# Designing a minibinder against a LysR family regulator

The binder covers a partly helical, partly looped surface of a LysR family transcriptional regulator from Burkholderiales, where aromatic and polar side chains lie close together. The target sequence may represent just one domain.

Target: MQATTASRASATRAASASHHDDDADLRAYNAVFSELGLRFRWHIETLHWLNSLEADCEKTRIALYLETCQPHLLNAYDADFLSQLIYSKKHEHCRCFMELNMR

Starting binder, 82 residues: SRLRRKLDDLQTALKSFQRALRSGELPDAVLEEMFEDILDLARDALEALEEEEEIDEESREQRREFAALMKAVYERYMRRRQ

The predicted pose of the binder on its target:
């Protein structure tokens, strides 16, 4: 707990200072939402809010977003399933981009 | 029915928006996003309402329910603006 708290404060500050990485993540997420036929889009403030949460991982932050901001979707879809799908697609998107840049 | 599903979705989103407003934990920009999404759900419900033919008491009840939800959405939006 204590080491995690101190480490989180430092990591959160560093992540916030890395503004360009957040912009790339935002674009990747919004592209995935479009590919999946979801109508919502994130603004940068949404991503910043989710990154500020004490959550174990990125998938958990996606699930929290769905539960808070898009709960009506969870009438039709399982939150774990939808968050995993978004997470997996987002990381596939990022991998392709990194591979192109390495060439 | 399609209208009933859309009204249920709208009500679900409204309840979460109300909780978010009361909690004060979400940034204004996130609340704005939630409200815009609620307006989209309200438009979906209005489209479903316009597709319903005038038939019976259940249909009239659904129209009254839609009107009440739209008033609630408007009132919550005006409260947020204050």
């Amino acid at each position: 707990m204590q080491a995690t708290t101190a480490s989180r404060a430092s990591a959160t500050r560093a992540a916030s200072a890395s503004h360009h990485d957040d912009d790339a993540d935002l674009r990747a997420y919004n592209a995935v939402f479009s590919e999946l036929g979801l109508r919502f889009r994130w603004h940068i403030e949404t991503l910043h809010w989710l990154n500020s949460l004490e959550a174990d991982c990125e998938k958990t932050r996606i699930a929290l977003y769905l539960e808070t901001c898009q709960p009506h979707l969870l009438n039709a879809y399982d939150a774990d399933f939808l968050s995993q799908l978004i997470y997996s697609k987002k990381h596939e998107h990022c991998r392709c981009f990194m591979e192109l840049n390495m060439r | 029915s399609r209208l009933r599903r859309k009204l249920d979705d709208l009500q679900t989103a409204l309840k979460s928006f109300q909780r978010a407003l009361r909690s004060g934990e979400l940034p204004d920009a996130v609340l704005e996003e939630m409200f815009e999404d609620i307006l989209d759900l309200a438009r979906d419900a209005l489209e479903a309402l316009e597709e319903e033919e005038e038939i019976d008491e259940e249909s009239r009840e659904q129209r009254r329910e839609f009107a009440a939800l739209m008033k609630a959405v408007y009132e919550r939006y005006m409260r947020r603006r204050q």

Binder helix 1 meets target T68, P71, H72 and N75, and the following loop reaches target W49. Helix 2 runs past target R39, H43, E45, T46, W49, C69, Q70 and H72. All structures and binding effects here come from calculation rather than experiment.

Swaps always refer to the binder. Each mutant is built from and compared with the incumbent, the best design so far, and is set aside unless it takes over that role.

## E25T and V30A

Binder loop residue E25 grazes target W49, while V30 in helix 2 rests against target T46 and W49. Computed binding goes down sharply. No reliable bound arrangement emerges, so neither swap can be singled out.

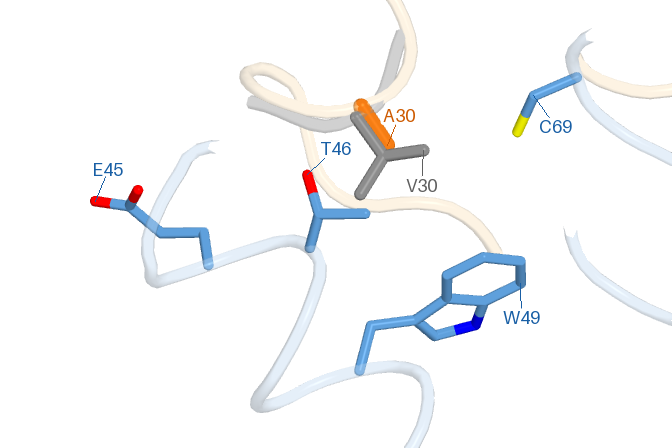
V30A overlaid on the incumbent's pose near target T46 and W49, with the old side chain gray, the new one orange and target residues blue. Only one of the repeated predictions is pictured each time, with dashes for its possible hydrogen bonds; the description keeps to bonds found in a majority of the models.

## E25A, L26N and A29L

Binder E25 skims target W49, its loop neighbor L26 leans on that ring, and A29 in helix 2 touches target E45. This mutant is expected to be a much weaker binder. Its placement is uncertain, though polar asparagine plausibly suits a tryptophan face less well than leucine.

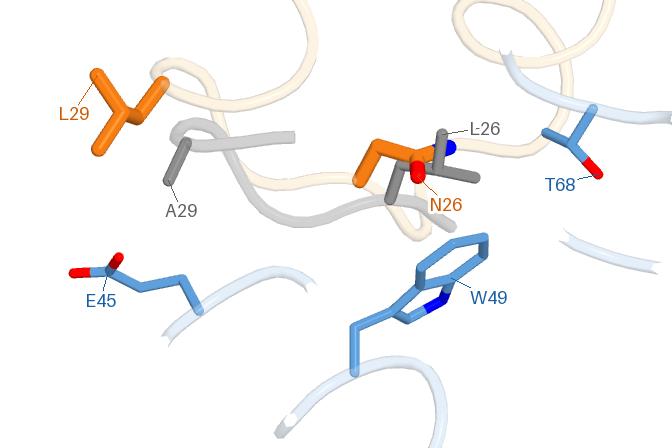
L26N and A29L overlaid on the incumbent's pose near target E45 and W49.

## D9E and T12V

In helix 1, binder D9 touches target H72 and hydrogen-bonds to target N75, while T12 contacts target P71 and H72. Predicted affinity decreases. The ring contacts survive, but E9 loses the hydrogen bond, perhaps because the longer side chain misplaces its carboxylate.

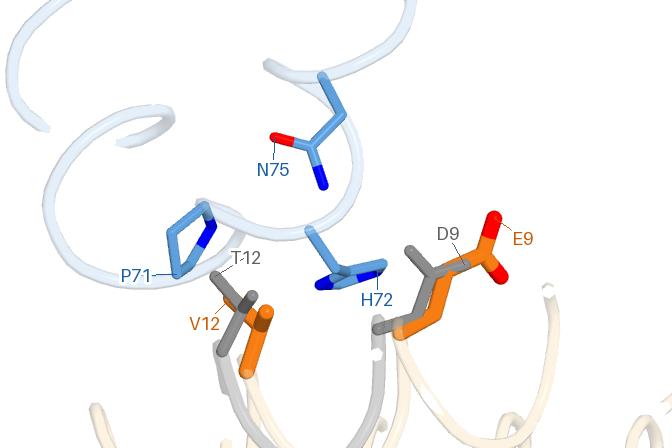
D9E and T12V beside target P71, H72 and N75.

## S16A and D37T

Binder S16 in helix 1 touches target P71 and hydrogen-bonds to the backbone of target T68. D37 in helix 2 hydrogen-bonds to target Q70. The modelled interaction gets much stronger, and this mutant becomes the incumbent.

A16 gives up the hydrogen bond but still meets the proline, while T37 keeps its bond and also nestles against Q70. Binder A29 gains contact with target H43, and E33 with target W42 and T46. Less polar side chains may be easier to bury here, although the two swaps share the credit.

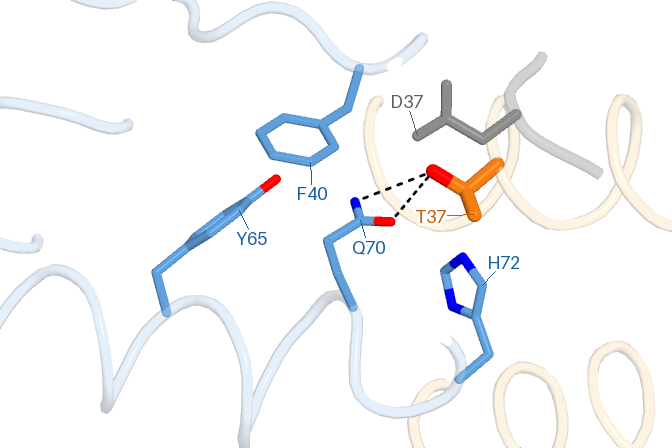
D37T among target F40, Y65, Q70 and H72.

## D40Y and D44S

Both positions in binder helix 2 face target R39: D40 lies against it and D44 forms a salt bridge. Predicted affinity is essentially unchanged. Y40 still touches the arginine, but S44 has no lasting contact. Either the bridge contributes little or the tyrosine makes up for it.

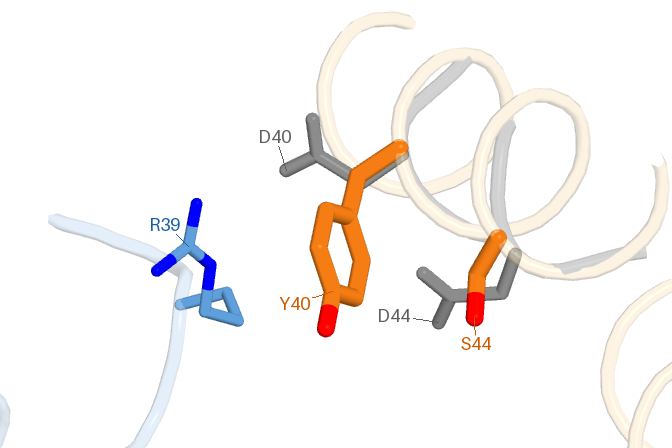
D40Y and D44S next to target R39.

## A16S, D44E and S59I

Binder A16 touches target P71, D44 pairs with target R39, and S59 in helix 3 has no persistent target contact. Computed binding goes down steeply.

S16 regains its backbone bond to target T68, E44 keeps the salt bridge, and I59 stays off the interface. However, binder A29, E33 and D40 lose contact with target H43, W42 and R39, respectively. Serine may seat the binder less well than alanine, but the other swaps could contribute.

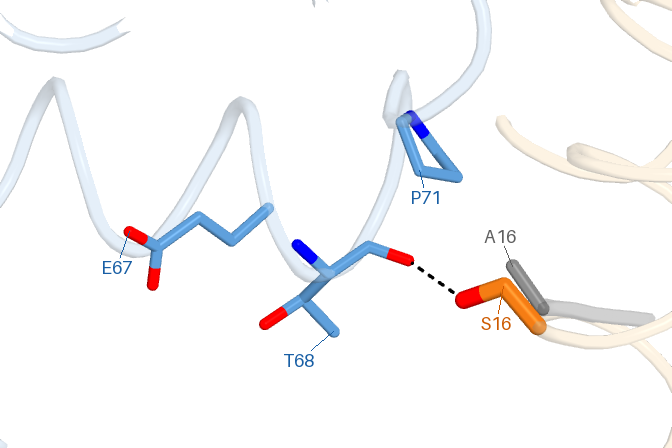
A16S near target E67, T68 and P71.

## E25Y, M34I and T37L

Binder E25 brushes target W49. In helix 2, M34 lies against target C69, and T37 touches and hydrogen-bonds to target Q70. The modelled interaction gets far weaker, with no dependable pose. Leucine cannot supply threonine's hydrogen bond, which is one possible cause among the three swaps.

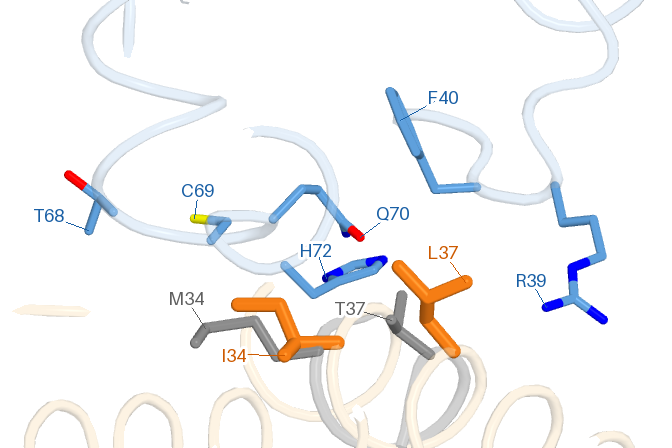
M34I and T37L overlaid on the incumbent's pose near target C69 and Q70.

## A29H and M34V

Binder A29 sits against target H43 and E45, and M34 against target C69. The result is expected to be a weaker binder. V34 still reaches C69 and H29 touches E45, but H43 loses its close fit with both binder positions 29 and 33. The histidine may be too bulky for this spot.

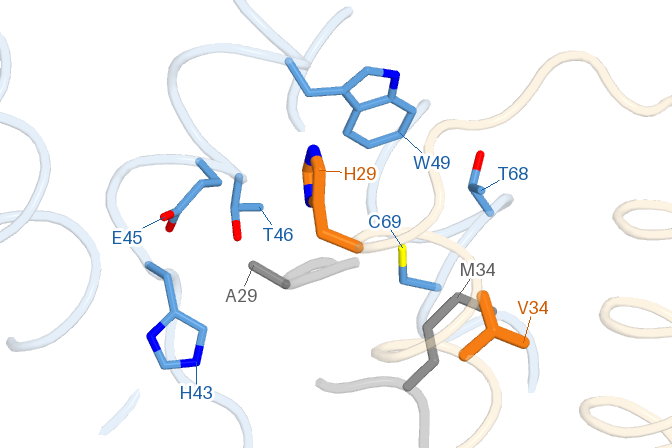
A29H and M34V near target H43, E45 and C69.

## A13L and P27W

Binder A13 in helix 1 just reaches target H72, and loop residue P27 rests on target W49. Predicted affinity decreases greatly. Without a trustworthy pose the cause is unclear, but both swaps add bulk, and removing proline could loosen the loop.

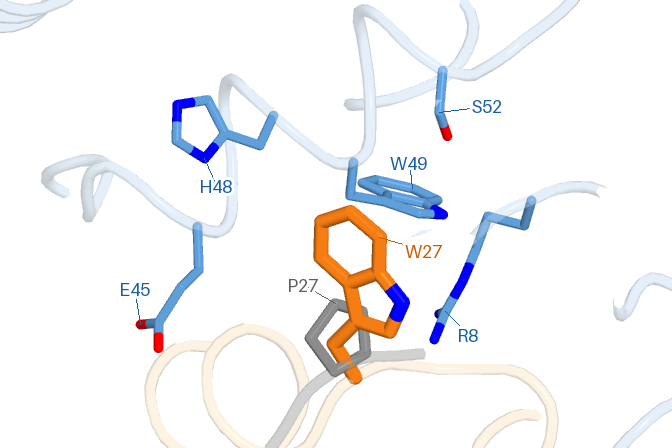
P27W overlaid on the incumbent's pose near target E45, H48 and W49.

## T12I, T37D and R63V

In the incumbent, binder T12 touches target P71 and H72 and also hydrogen-bonds to target N75. T37 fits against and bonds to target Q70, while R63 in helix 3 makes no steady contact. Computed binding goes down.

I12 keeps the ring contacts, but neither it nor binder D9 bonds to N75. D37 still bonds to Q70 and now touches target F40, and V63 remains off the interface. Losing the N75 bonds and returning a charge to position 37 may both be costly.

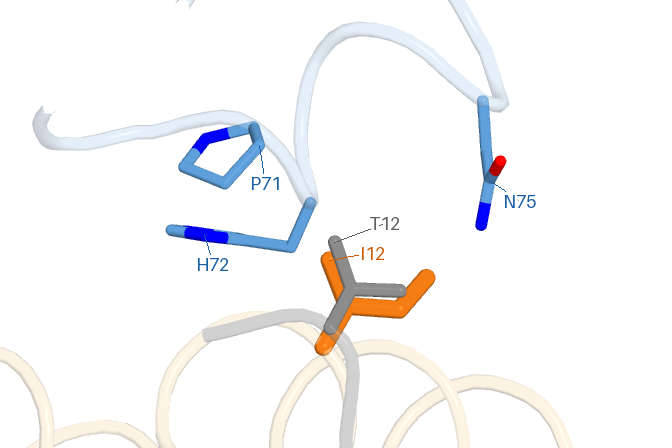
T12I beside target P71, H72 and N75.

## A16Y, L41F and D44E

Binder A16 meets target P71, L41 in helix 2 leans on target H72, and D44 bridges to target R39. This mutant is expected to be a far weaker binder. The model cannot place it convincingly, possibly because the new rings crowd P71 and H72.

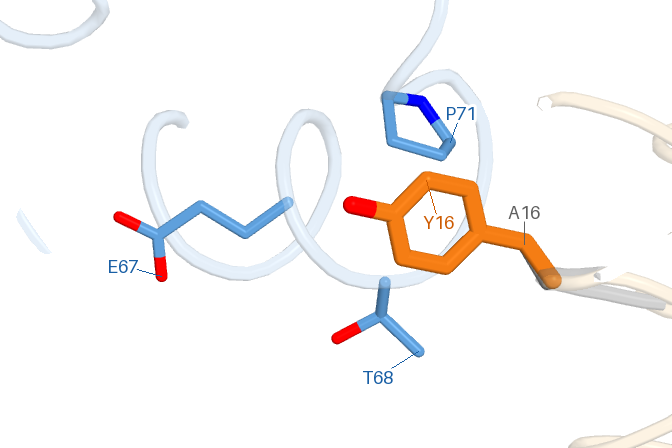
A16Y overlaid on the incumbent's pose near target T68 and P71.

## A16M and E33K

Binder A16 touches target P71. E33 in helix 2 nestles among target W42, H43 and T46, hydrogen-bonding to T46 and the H43 backbone. Predicted affinity decreases sharply, and no clear pose remains. Lysine cannot accept hydrogen bonds as glutamate does, and methionine may be too large at 16.

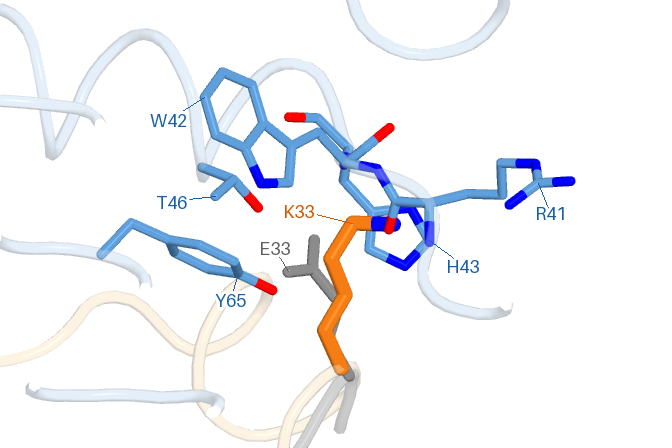
E33K overlaid on the incumbent's pose near target W42, H43 and T46.

## T12V and A16V

Binder T12 contacts target P71, H72 and N75, and A16 sits one turn along against P71. The modelled interaction gets weaker. V12 retains only P71, while V16 touches both P71 and target T68. Contacts along helix 2 also shift, suggesting that the missing hydroxyl or the added bulk changes how the binder sits.

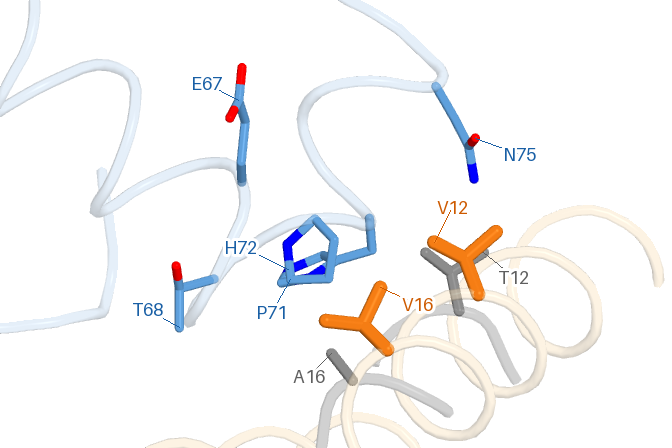
T12V and A16V near target T68, P71, H72 and N75.

## D9Q and A16N

Binder D9 touches target H72 and bonds to target N75, and A16 rests against target P71. Computed binding goes down a long way. N16 keeps P71 and adds a backbone bond to target T68, while Q9 keeps H72. Neither Q9 nor binder T12 bonds to N75, and the new bond apparently does not compensate.

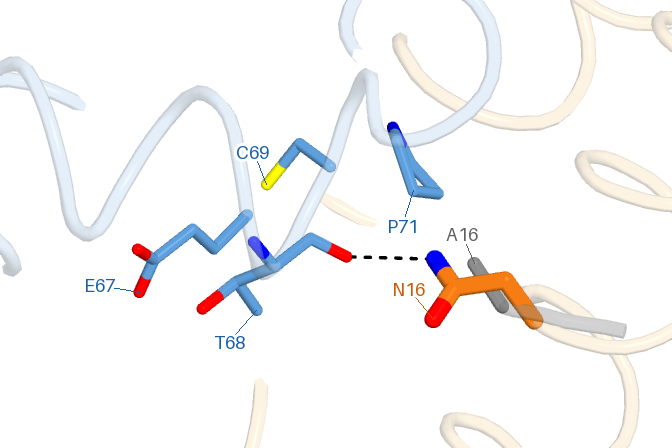
A16N near target T68, C69 and P71.

## A16P and E33Q

Binder A16 contacts target P71, and E33 engages target W42, H43 and T46. Predicted affinity decreases. P16 scarcely reaches P71, and proline may distort helix 1. Q33 keeps T46 but trades W42 and H43 for bonds to target Y65 and the backbone of target R41. Binder D9 also loses target N75, and L26 loses target W49, so the cost may be spread across the interface.

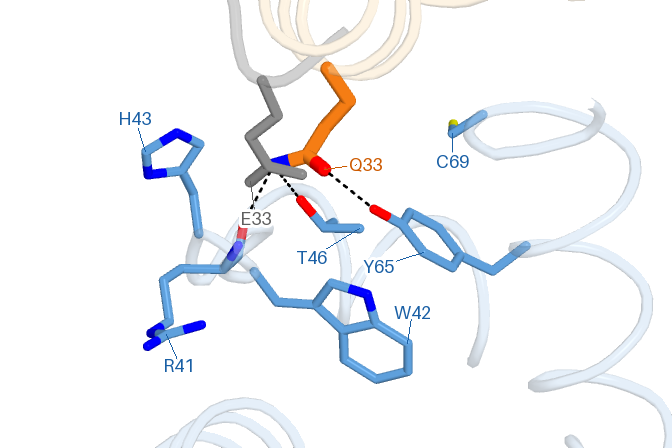
E33Q among target R41, W42, H43, T46 and Y65.

## K6A, V30A and E54N

Binder K6 in helix 1 and E54 in a loop have no lasting target contacts, while V30 touches target T46. The modelled interaction gets stronger, making this mutant the incumbent.

A6 and N54 stay off the interface, A30 only skims target T46 and C69, and binder L26 gains contact with target T68. A smaller residue at 30 may let the loop settle, but the contacts do not clearly explain the gain. V30A also appeared in the much weaker E25T mutant, which casts suspicion on E25T, although the backgrounds differ.

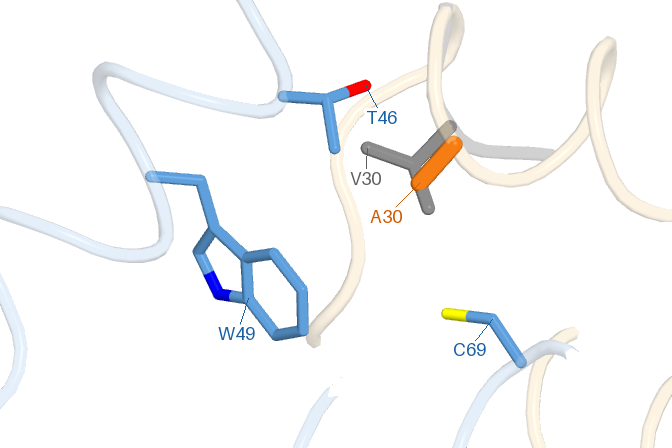
V30A near target T46, W49 and C69.

## What this target wants

The best design carries K6A, S16A, V30A, D37T and E54N. It has a confidently modelled interface and a much higher predicted affinity than the starting binder.

Final binder: SRLRRALDDLQTALKAFQRALRSGELPDAALEEMFETILDLARDALEALEEEENIDEESREQRREFAALMKAVYERYMRRRQ

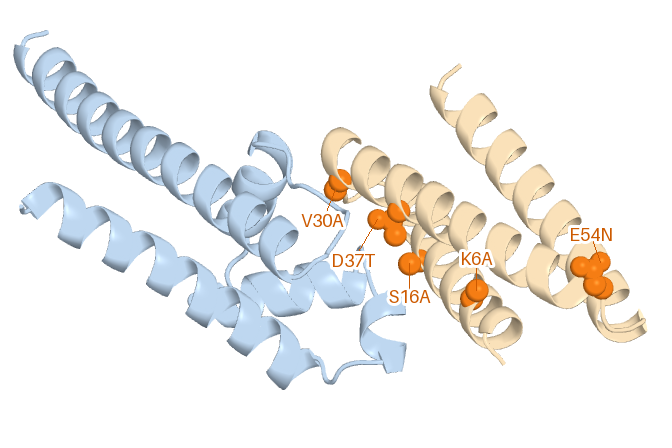
The final complex, with the target pale blue, the binder pale orange and side chains that differ from the start as orange spheres.

Because swaps always came in groups, these preferences are inferences. On helix 1, the predictions favor a short acid at 9 and threonine at 12, which touch target H72 and hydrogen-bond to target N75. Position 16, against target P71, appears to want alanine: every mutant with a larger or more polar residue there, or a proline, has lower computed binding.

In the loop, the predictions favor nonpolar L26 and P27 against target W49. Binder E25 also seems worth keeping despite its marginal contact.

On helix 2, they favor small residues at 29 and 30, and glutamate at 33 to hydrogen-bond with target H43, T46 and Y65. Methionine at 34 covers target C69, threonine at 37 both touches and bonds to target Q70, and leucine at 41 meets target H72. Positions 40 and 44, facing target R39, look more tolerant.

The predictions argue against adding bulk at 13, 16 or 29, reversing the charge at 33, or giving up the hydrogen bonds to target N75 and Q70.